The target is a nucleotidyltransferase from Cytophagales.

Target sequence: MVQNKQEVFQLIQNHQPAIKQLGAERIGLFGSFVREEQKDGSDVDLVVEFTEGKKTYRNFMNLADYLEALLNRKVELVTWESLASFVKRNVQEEIEYVTFID

Starting binder: SFGEEVKNLLENIKDPKELFKEFSKIALDHMEKNKLPEKYIRRMRNMVQLSNSEDVEGDVDVEEAKKIMRKLADGKITVLEFLKEFFKLFQ

Here is the predicted structure of the unmutated complex.
Amino acid sequence: MVQNKQEVFQLIQNHQPAIKQLGAERIGLFGSFVREEQKDGSDVDLVVEFTEGKKTYRNFMNLADYLEALLNRKVELVTWESLASFVKRNVQEEIEYVTFID
Amino acid sequence: SFGEEVKNLLENIKDPKELFKEFSKIALDHMEKNKLPEKYIRRMRNMVQLSNSEDVEGDVDVEEAKKIMRKLADGKITVLEFLKEFFKLFQ
Repeated sequence: MVQNKQEVFQLIQNHQPAIKQLGAERIGLFGSFVREEQKDGSDVDLVVEFTEGKKTYRNFMNLADYLEALLNRKVELVTWESLASFVKRNVQEEIEYVTFID
Repeated sequence: SFGEEVKNLLENIKDPKELFKEFSKIALDHMEKNKLPEKYIRRMRNMVQLSNSEDVEGDVDVEEAKKIMRKLADGKITVLEFLKEFFKLFQ
């Protein structure tokens, strides 16, 4: 079970081939983990940006399941398009992206 | 009842994207109220999230999904049986 922002980044980065195969171009962390305010019950809040043509119901659901298994925590996975404008603005101010290496 | 709500959606919504959007919302509400297994609630919540996006690619067999929804609407399967069949379409 991930305990902090650094563990989230490290696990996602170390598993980037599988995450990319599920259609993700970028993964961003927001919420309590990015602010380092997480508690034992906190979800991991992630934005996914899909590669063109890969934003599908299968990829989204499988990616969410994969990330929950990987991080051993509940994951709230969202896309930018699913967020209301006010929420999107708040997320944009704090989001930190995982560095994927090509 | 939930079955009647599903029947009304199938009769009144022609666009598959709008059908799935409205279905996922009423299904999520019903599942939460009836405390169905969390894995299905989470998957339905993810479907609601993605249905708010305009650029989602349709990779689900719409006609098969409608068949399963019809079985539920007609009372031929339970909600739990529906969920098992429905989410197999995403595997």

Every structure and binding effect described here is predicted; none was measured.

The starting binder is the first parent sequence. Its Q49 touches target V78 and hydrogen-bonds to S82, while its D55 forms a salt bridge with target K55. Is Q49M/D55L bad news for binding?

Result: Yes, predicted binding suffers. The mutant cannot be placed reliably on the target. Losing polar contacts may be the cause, but the two mutations cannot be judged separately.

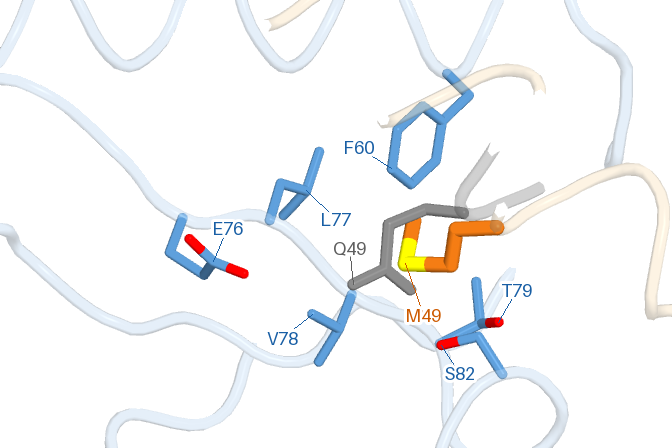
Q49M near target V78 and S82, with the old side chain gray, the new one orange and target residues blue. In every panel, a dashed line is a polar contact in that particular model; some don't hold up in repeat predictions, and the text doesn't count them.

Binder L50 lies against target K55, Y57 and F60, and binder D55 pairs with that same lysine. What is the verdict on L50W/D55W: tighter, looser or the same?

Result: Much looser, as modelled. No dependable bound arrangement emerges. The bulky tryptophans may crowd this patch, and neither can replace the aspartate's charge.

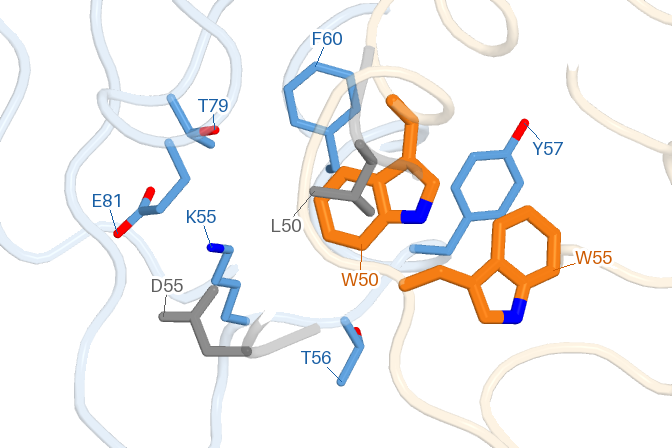
L50W/D55W beside target K55, Y57, F60 and E81.

Binder D59 hydrogen-bonds to target T56 and forms a salt bridge with target R58. Is the binder worse after D59Y?

Result: Yes, it is predicted to bind far worse. Its placement is uncertain, but a large neutral ring is probably a poor substitute for a compact carboxylate.

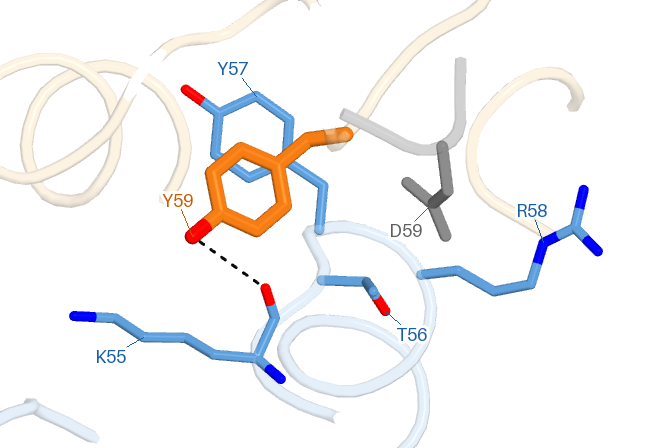
D59Y beside target T56, Y57 and R58.

Binder N52, in helix 3, rests against target S82. Would the N52E mutant be preferred over the parent sequence?

Result: No; predicted binding is about equal, so the parent sequence stays. The glutamate makes no lasting target contact, suggesting that the original one contributes little.

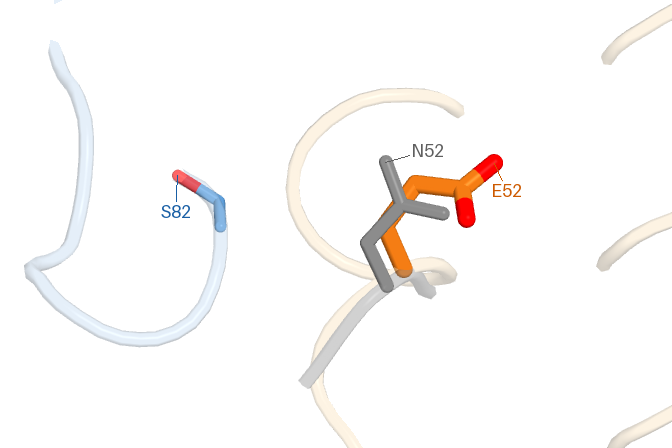
N52E beside target S82.

Binder L50 sits against target K55, Y57 and F60. Does L50Y spell trouble for binding?

Result: Yes, computed binding weakens. Tyrosine keeps those neighbours and hydrogen-bonds to the backbone of target K55 and T56, but binder E57 loses its backbone pairing with target K55. The hydroxyl may compete with the binder's own loop for this stretch of target.

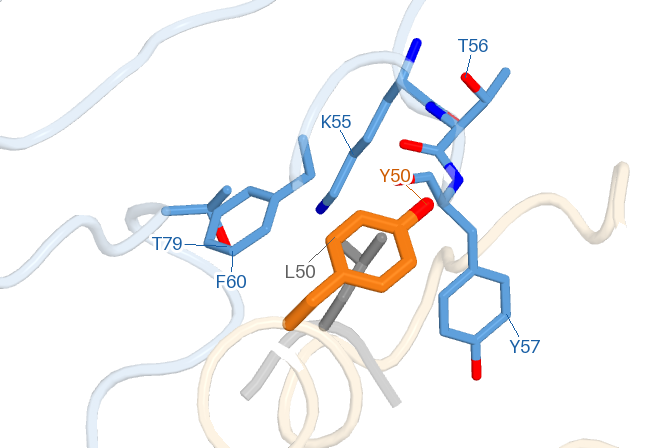
L50Y among target K55, T56, Y57 and F60.

Binder G58, in a loop, has no stable contact with the target. Does G58V make binding tighter, looser or the same?

Result: Much tighter in the prediction, and this mutant becomes the parent sequence. Valine packs against target Y57, which binder F20 now reaches too. It probably helps bury the ring while making the loop less flexible. The gain comes even though binder D59 loses its salt bridge with target R58.

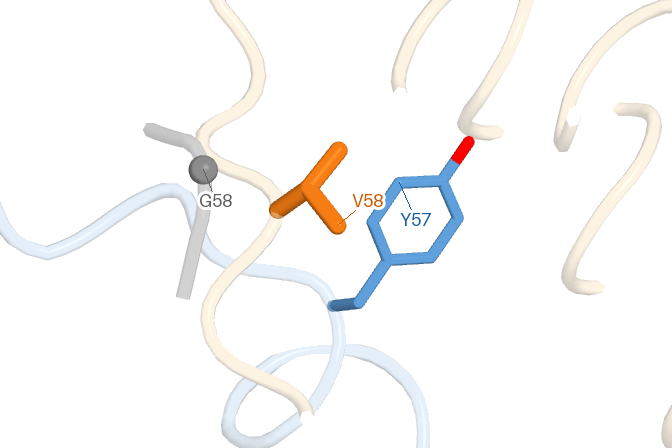
G58V beside target Y57.

Binder E38 now only grazes target K74, while binder F90, in helix 5, covers target Y57 and M61. Is E38N/F90Y a worse binder than the parent sequence?

Result: Yes, it is expected to bind worse. N38 has no persistent target partner, Y90 keeps the old packing and adds target R58, and binder Q49 leaves target V78. The hydroxyl may be unwelcome on a hydrophobic patch, or the lost charge may matter; the contacts do not settle it.

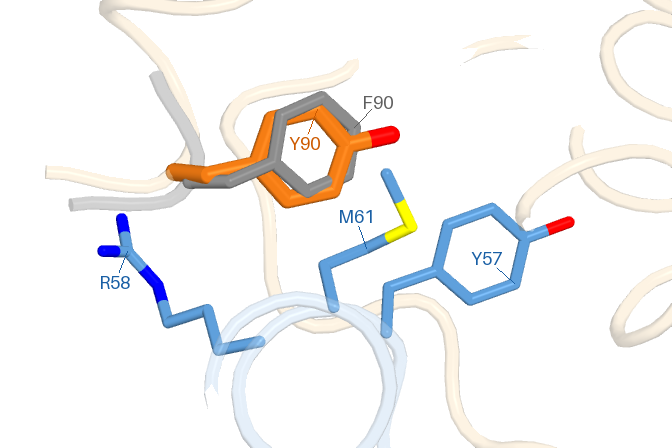
F90Y beside target Y57, R58 and M61.

Binder E57 pairs backbone to backbone with target K55 and Y57, and binder F90 contacts target Y57 and M61. Would E57W/F90S be preferred for engaging the target?

Result: No, the parent sequence is predicted to bind far better. W57 keeps the backbone bond to target K55 but loses that to Y57. S90 falls out of contact, and binder F20 also leaves target Y57. Lost aromatic packing and a loosened loop could both contribute.

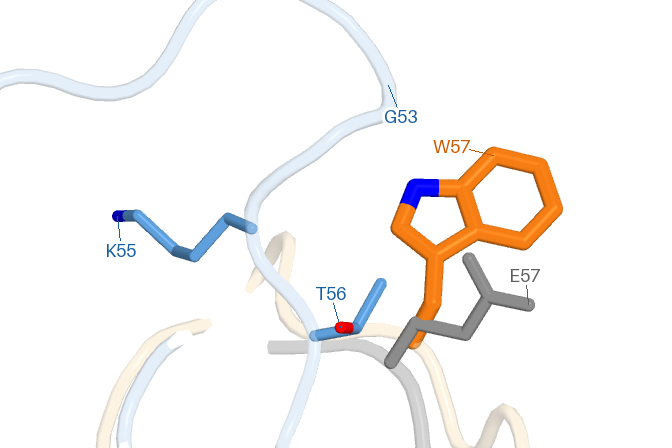
E57W beside target G53, K55 and T56.

In helix 3, binder M47 touches target Y57 and M61, and binder N52 touches target S82. Is M47L/N52K bad news for binding?

Result: No, good news: predicted binding rises, and both mutations join the parent sequence. Each new side chain keeps the same partners, so the contacts do not explain the gain. Leucine is less flexible than methionine and lysine favors helices more than asparagine does; either might help.

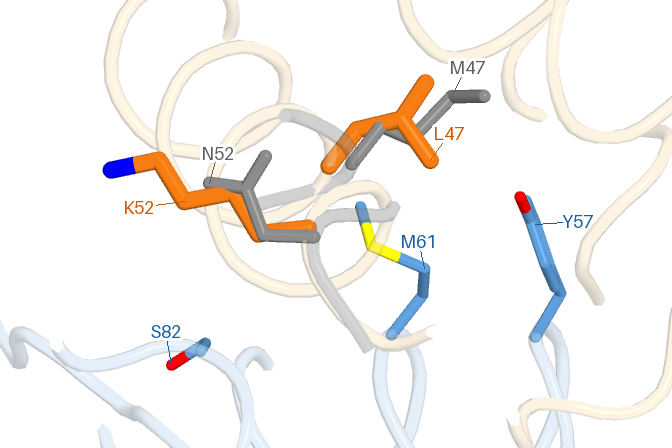
M47L/N52K with target Y57, M61 and S82.

Binder V58 leans on target Y57, while binder D59 hydrogen-bonds to target T56 and the backbone of target Y57 and R58. What is the verdict on V58L/D59W: tighter, looser or the same?

Result: Far looser, by prediction. L58 still meets target Y57, but W59 lies against target T56 and R58 without those hydrogen bonds. Given D59Y, losing the aspartate is the likelier cause, although V58L is not tested alone.

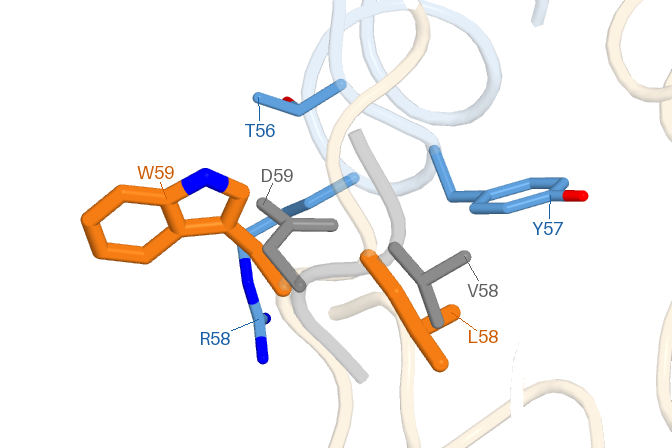
V58L/D59W beside target T56, Y57 and R58.

Binder N46 contacts target M61, and binder S51 just brushes target Y57. Does N46Q/S51D make a worse binder than the parent sequence?

Result: Yes, modelled binding is worse. Q46 gains a hydrogen bond to the backbone of target V75, and D51 gains one to target Y57. However, binder S53 and F87 lose their contacts with target T79 and M61, respectively. The new bonds may not repay these losses and the cost of stripping water from polar groups.

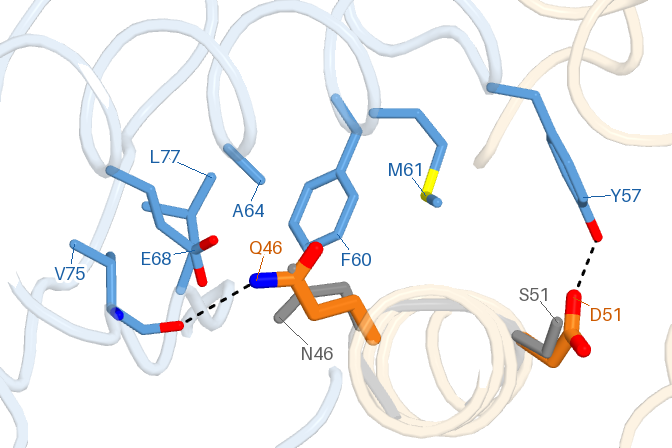
N46Q/S51D with target Y57, M61 and V75.

Binder Q49 rests on target V78. Would Q49R be preferred over the parent sequence?

Result: No; neither is predicted to bind appreciably better, and the parent sequence is kept. Arginine trades target V78 for a salt bridge with target E76, perhaps an even exchange because water competes for charged groups.

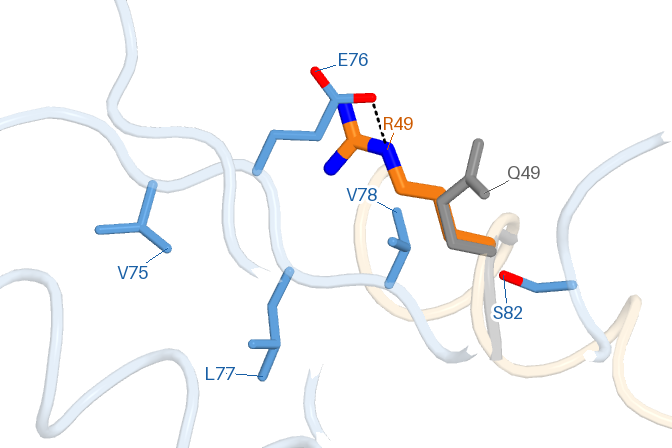
Q49R near target E76, V78 and S82.

Binder F20, in helix 2, touches target Y57, and binder N46 touches target M61. Is F20Y/N46A bad news for binding?

Result: Yes, predicted binding drops. Y20 still meets target Y57, A46 contacts target F60 instead of M61, and binder L47 also loses M61. The added hydroxyl may suit its surroundings poorly, but neither mutation can be singled out.

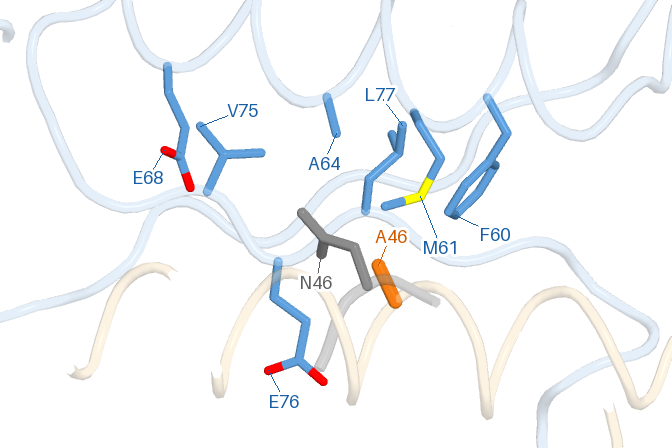
N46A near target F60, M61 and A64.

Binder F20 and L50 both contact target Y57, and L50 also meets target F60. Is binding tighter, looser or the same with F20L/L50K?

Result: Much looser, as computed. Both new residues keep the old partners, so the explanation may lie in chemistry: lysine brings a charge into an aromatic patch, and leucine offers less surface than phenylalanine.

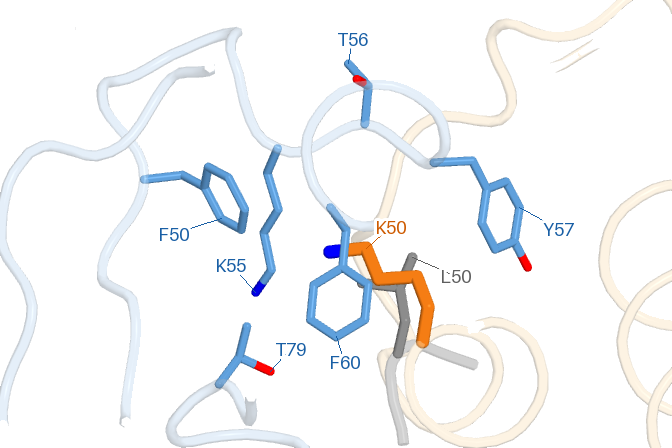
L50K among target F50, Y57, F60 and T79.

Binder L47 lies against target Y57 and M61, and binder F87, in helix 5, also covers M61. Is the binder worse after L47W/F87Y?

Result: Yes, it is predicted to bind far worse. W47 retains only target Y57, while Y87 turns to hydrogen-bond with target D65. Both leave target M61, as does binder N46, and uncovering that methionine probably costs more than the polar contact returns.

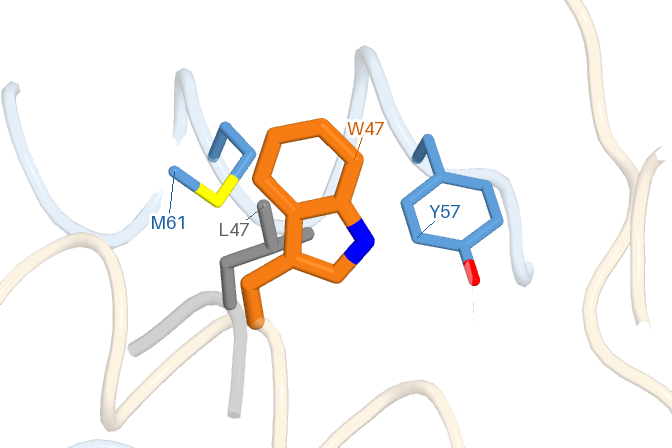
L47W beside target Y57 and M61.

Binder D59 hydrogen-bonds to target T56 and the backbone just beyond it. Would the D59A mutant be preferred for engaging the target?

Result: No, the parent sequence has far better predicted binding. Alanine touches target T56, but its methyl group cannot accept hydrogen bonds. Since a small residue also fares badly, bulk alone is unlikely to explain the earlier losses here.

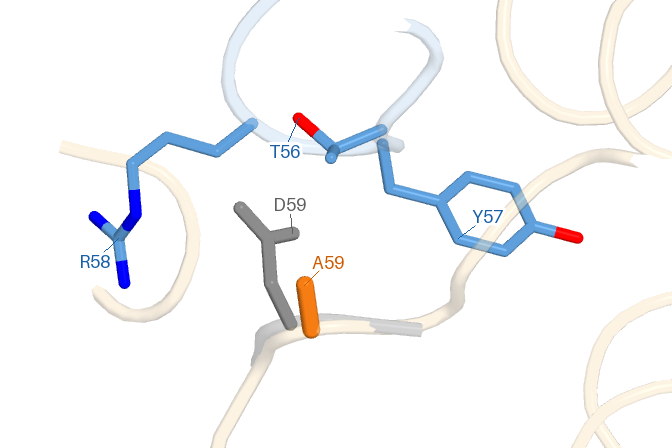
D59A beside target T56, Y57 and R58.

The same aspartate sits against target T56 and R58. Does D59Q spell trouble for binding?

Result: Yes, predicted binding suffers greatly. Although polar, glutamine only packs against target T56, and the hydrogen bonds disappear. The site seems to need aspartate's short reach, its negative charge, or both.

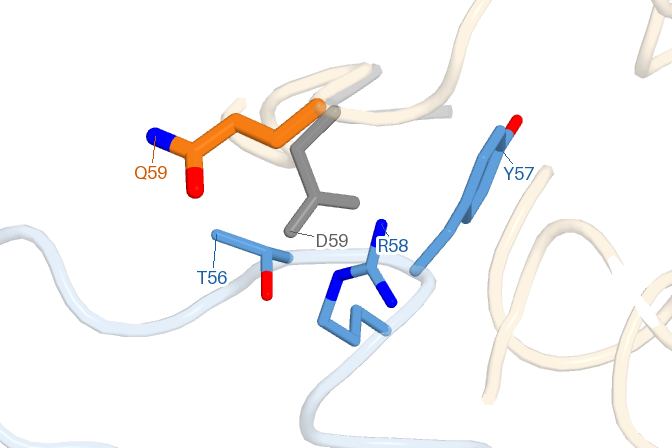
D59Q beside target T56, Y57 and R58.

Binder N46 contacts target M61, and binder L50 contacts target Y57 and F60. What is the verdict on N46G/L50F: tighter, looser or the same?

Result: Tighter, as modelled, and both mutations are kept. G46 only skims target F60, while the binder's new F50 nestles among target F50, K55, T56, Y57, F60 and T79. Binder R43 gains packing against target M61 and D65 and a salt bridge with target E68. The ring plausibly fills the pocket without tyrosine's competing hydroxyl, and glycine may make room, but their contributions are not separated.

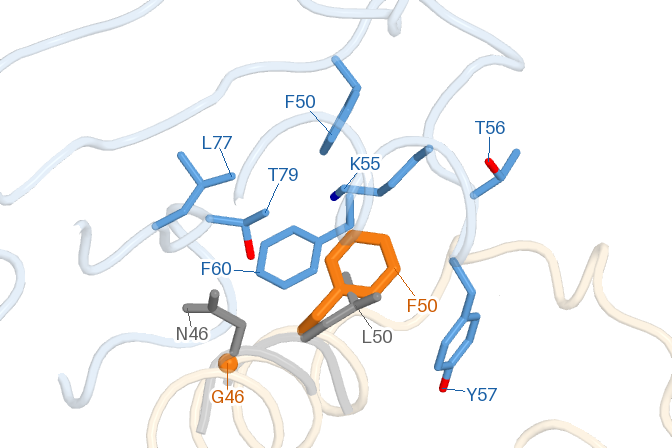
N46G/L50F among target F50, K55, T56, Y57, F60 and T79.

The best design overall carries N46G/M47L/L50F/N52K/G58V and is predicted to bind far better than the starting binder, with a confidently modelled interface.

Final sequence: SFGEEVKNLLENIKDPKELFKEFSKIALDHMEKNKLPEKYIRRMRGLVQFSKSEDVEVDVDVEEAKKIMRKLADGKITVLEFLKEFFKLFQ

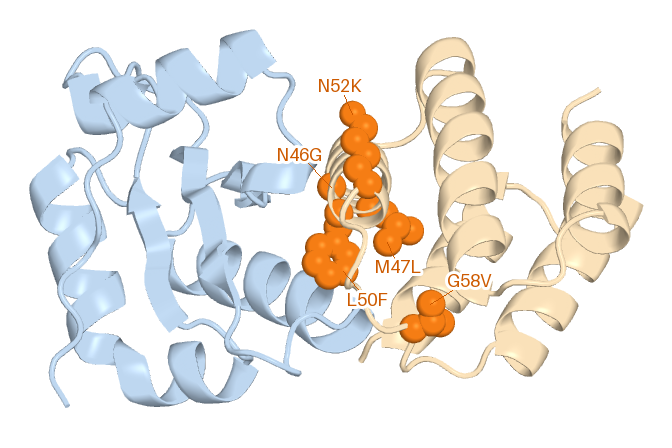
The final complex, with the target pale blue, the binder pale orange and side chains that differ from the start as orange spheres.

The predictions favor a binder that covers target Y57, F60 and M61 with hydrophobic side chains. Valine at binder position 58 has the clearest individual support. Leucine at 47 and phenylalanine at 50 each come with an improvement shared with another mutation, and every mutant that replaces binder F20, F87 or F90 fares worse, though always alongside a second change.

They also favor aspartate at binder position 59, apparently for its hydrogen bonds to target T56 and the backbone of Y57 and R58; tyrosine, alanine and glutamine all fall far short. The best design keeps binder E57 paired with the target backbone and sets binder R42, R43 and R45 against the target's acidic D65, E68 and E76. Binder positions 49 and 52 tolerate the charged residues tried.

The predictions argue against tryptophan at binder positions 47 and 50, a hydroxyl or charge at 50, and new polar contacts that come at the expense of hydrophobic packing or the loop's hydrogen bonds.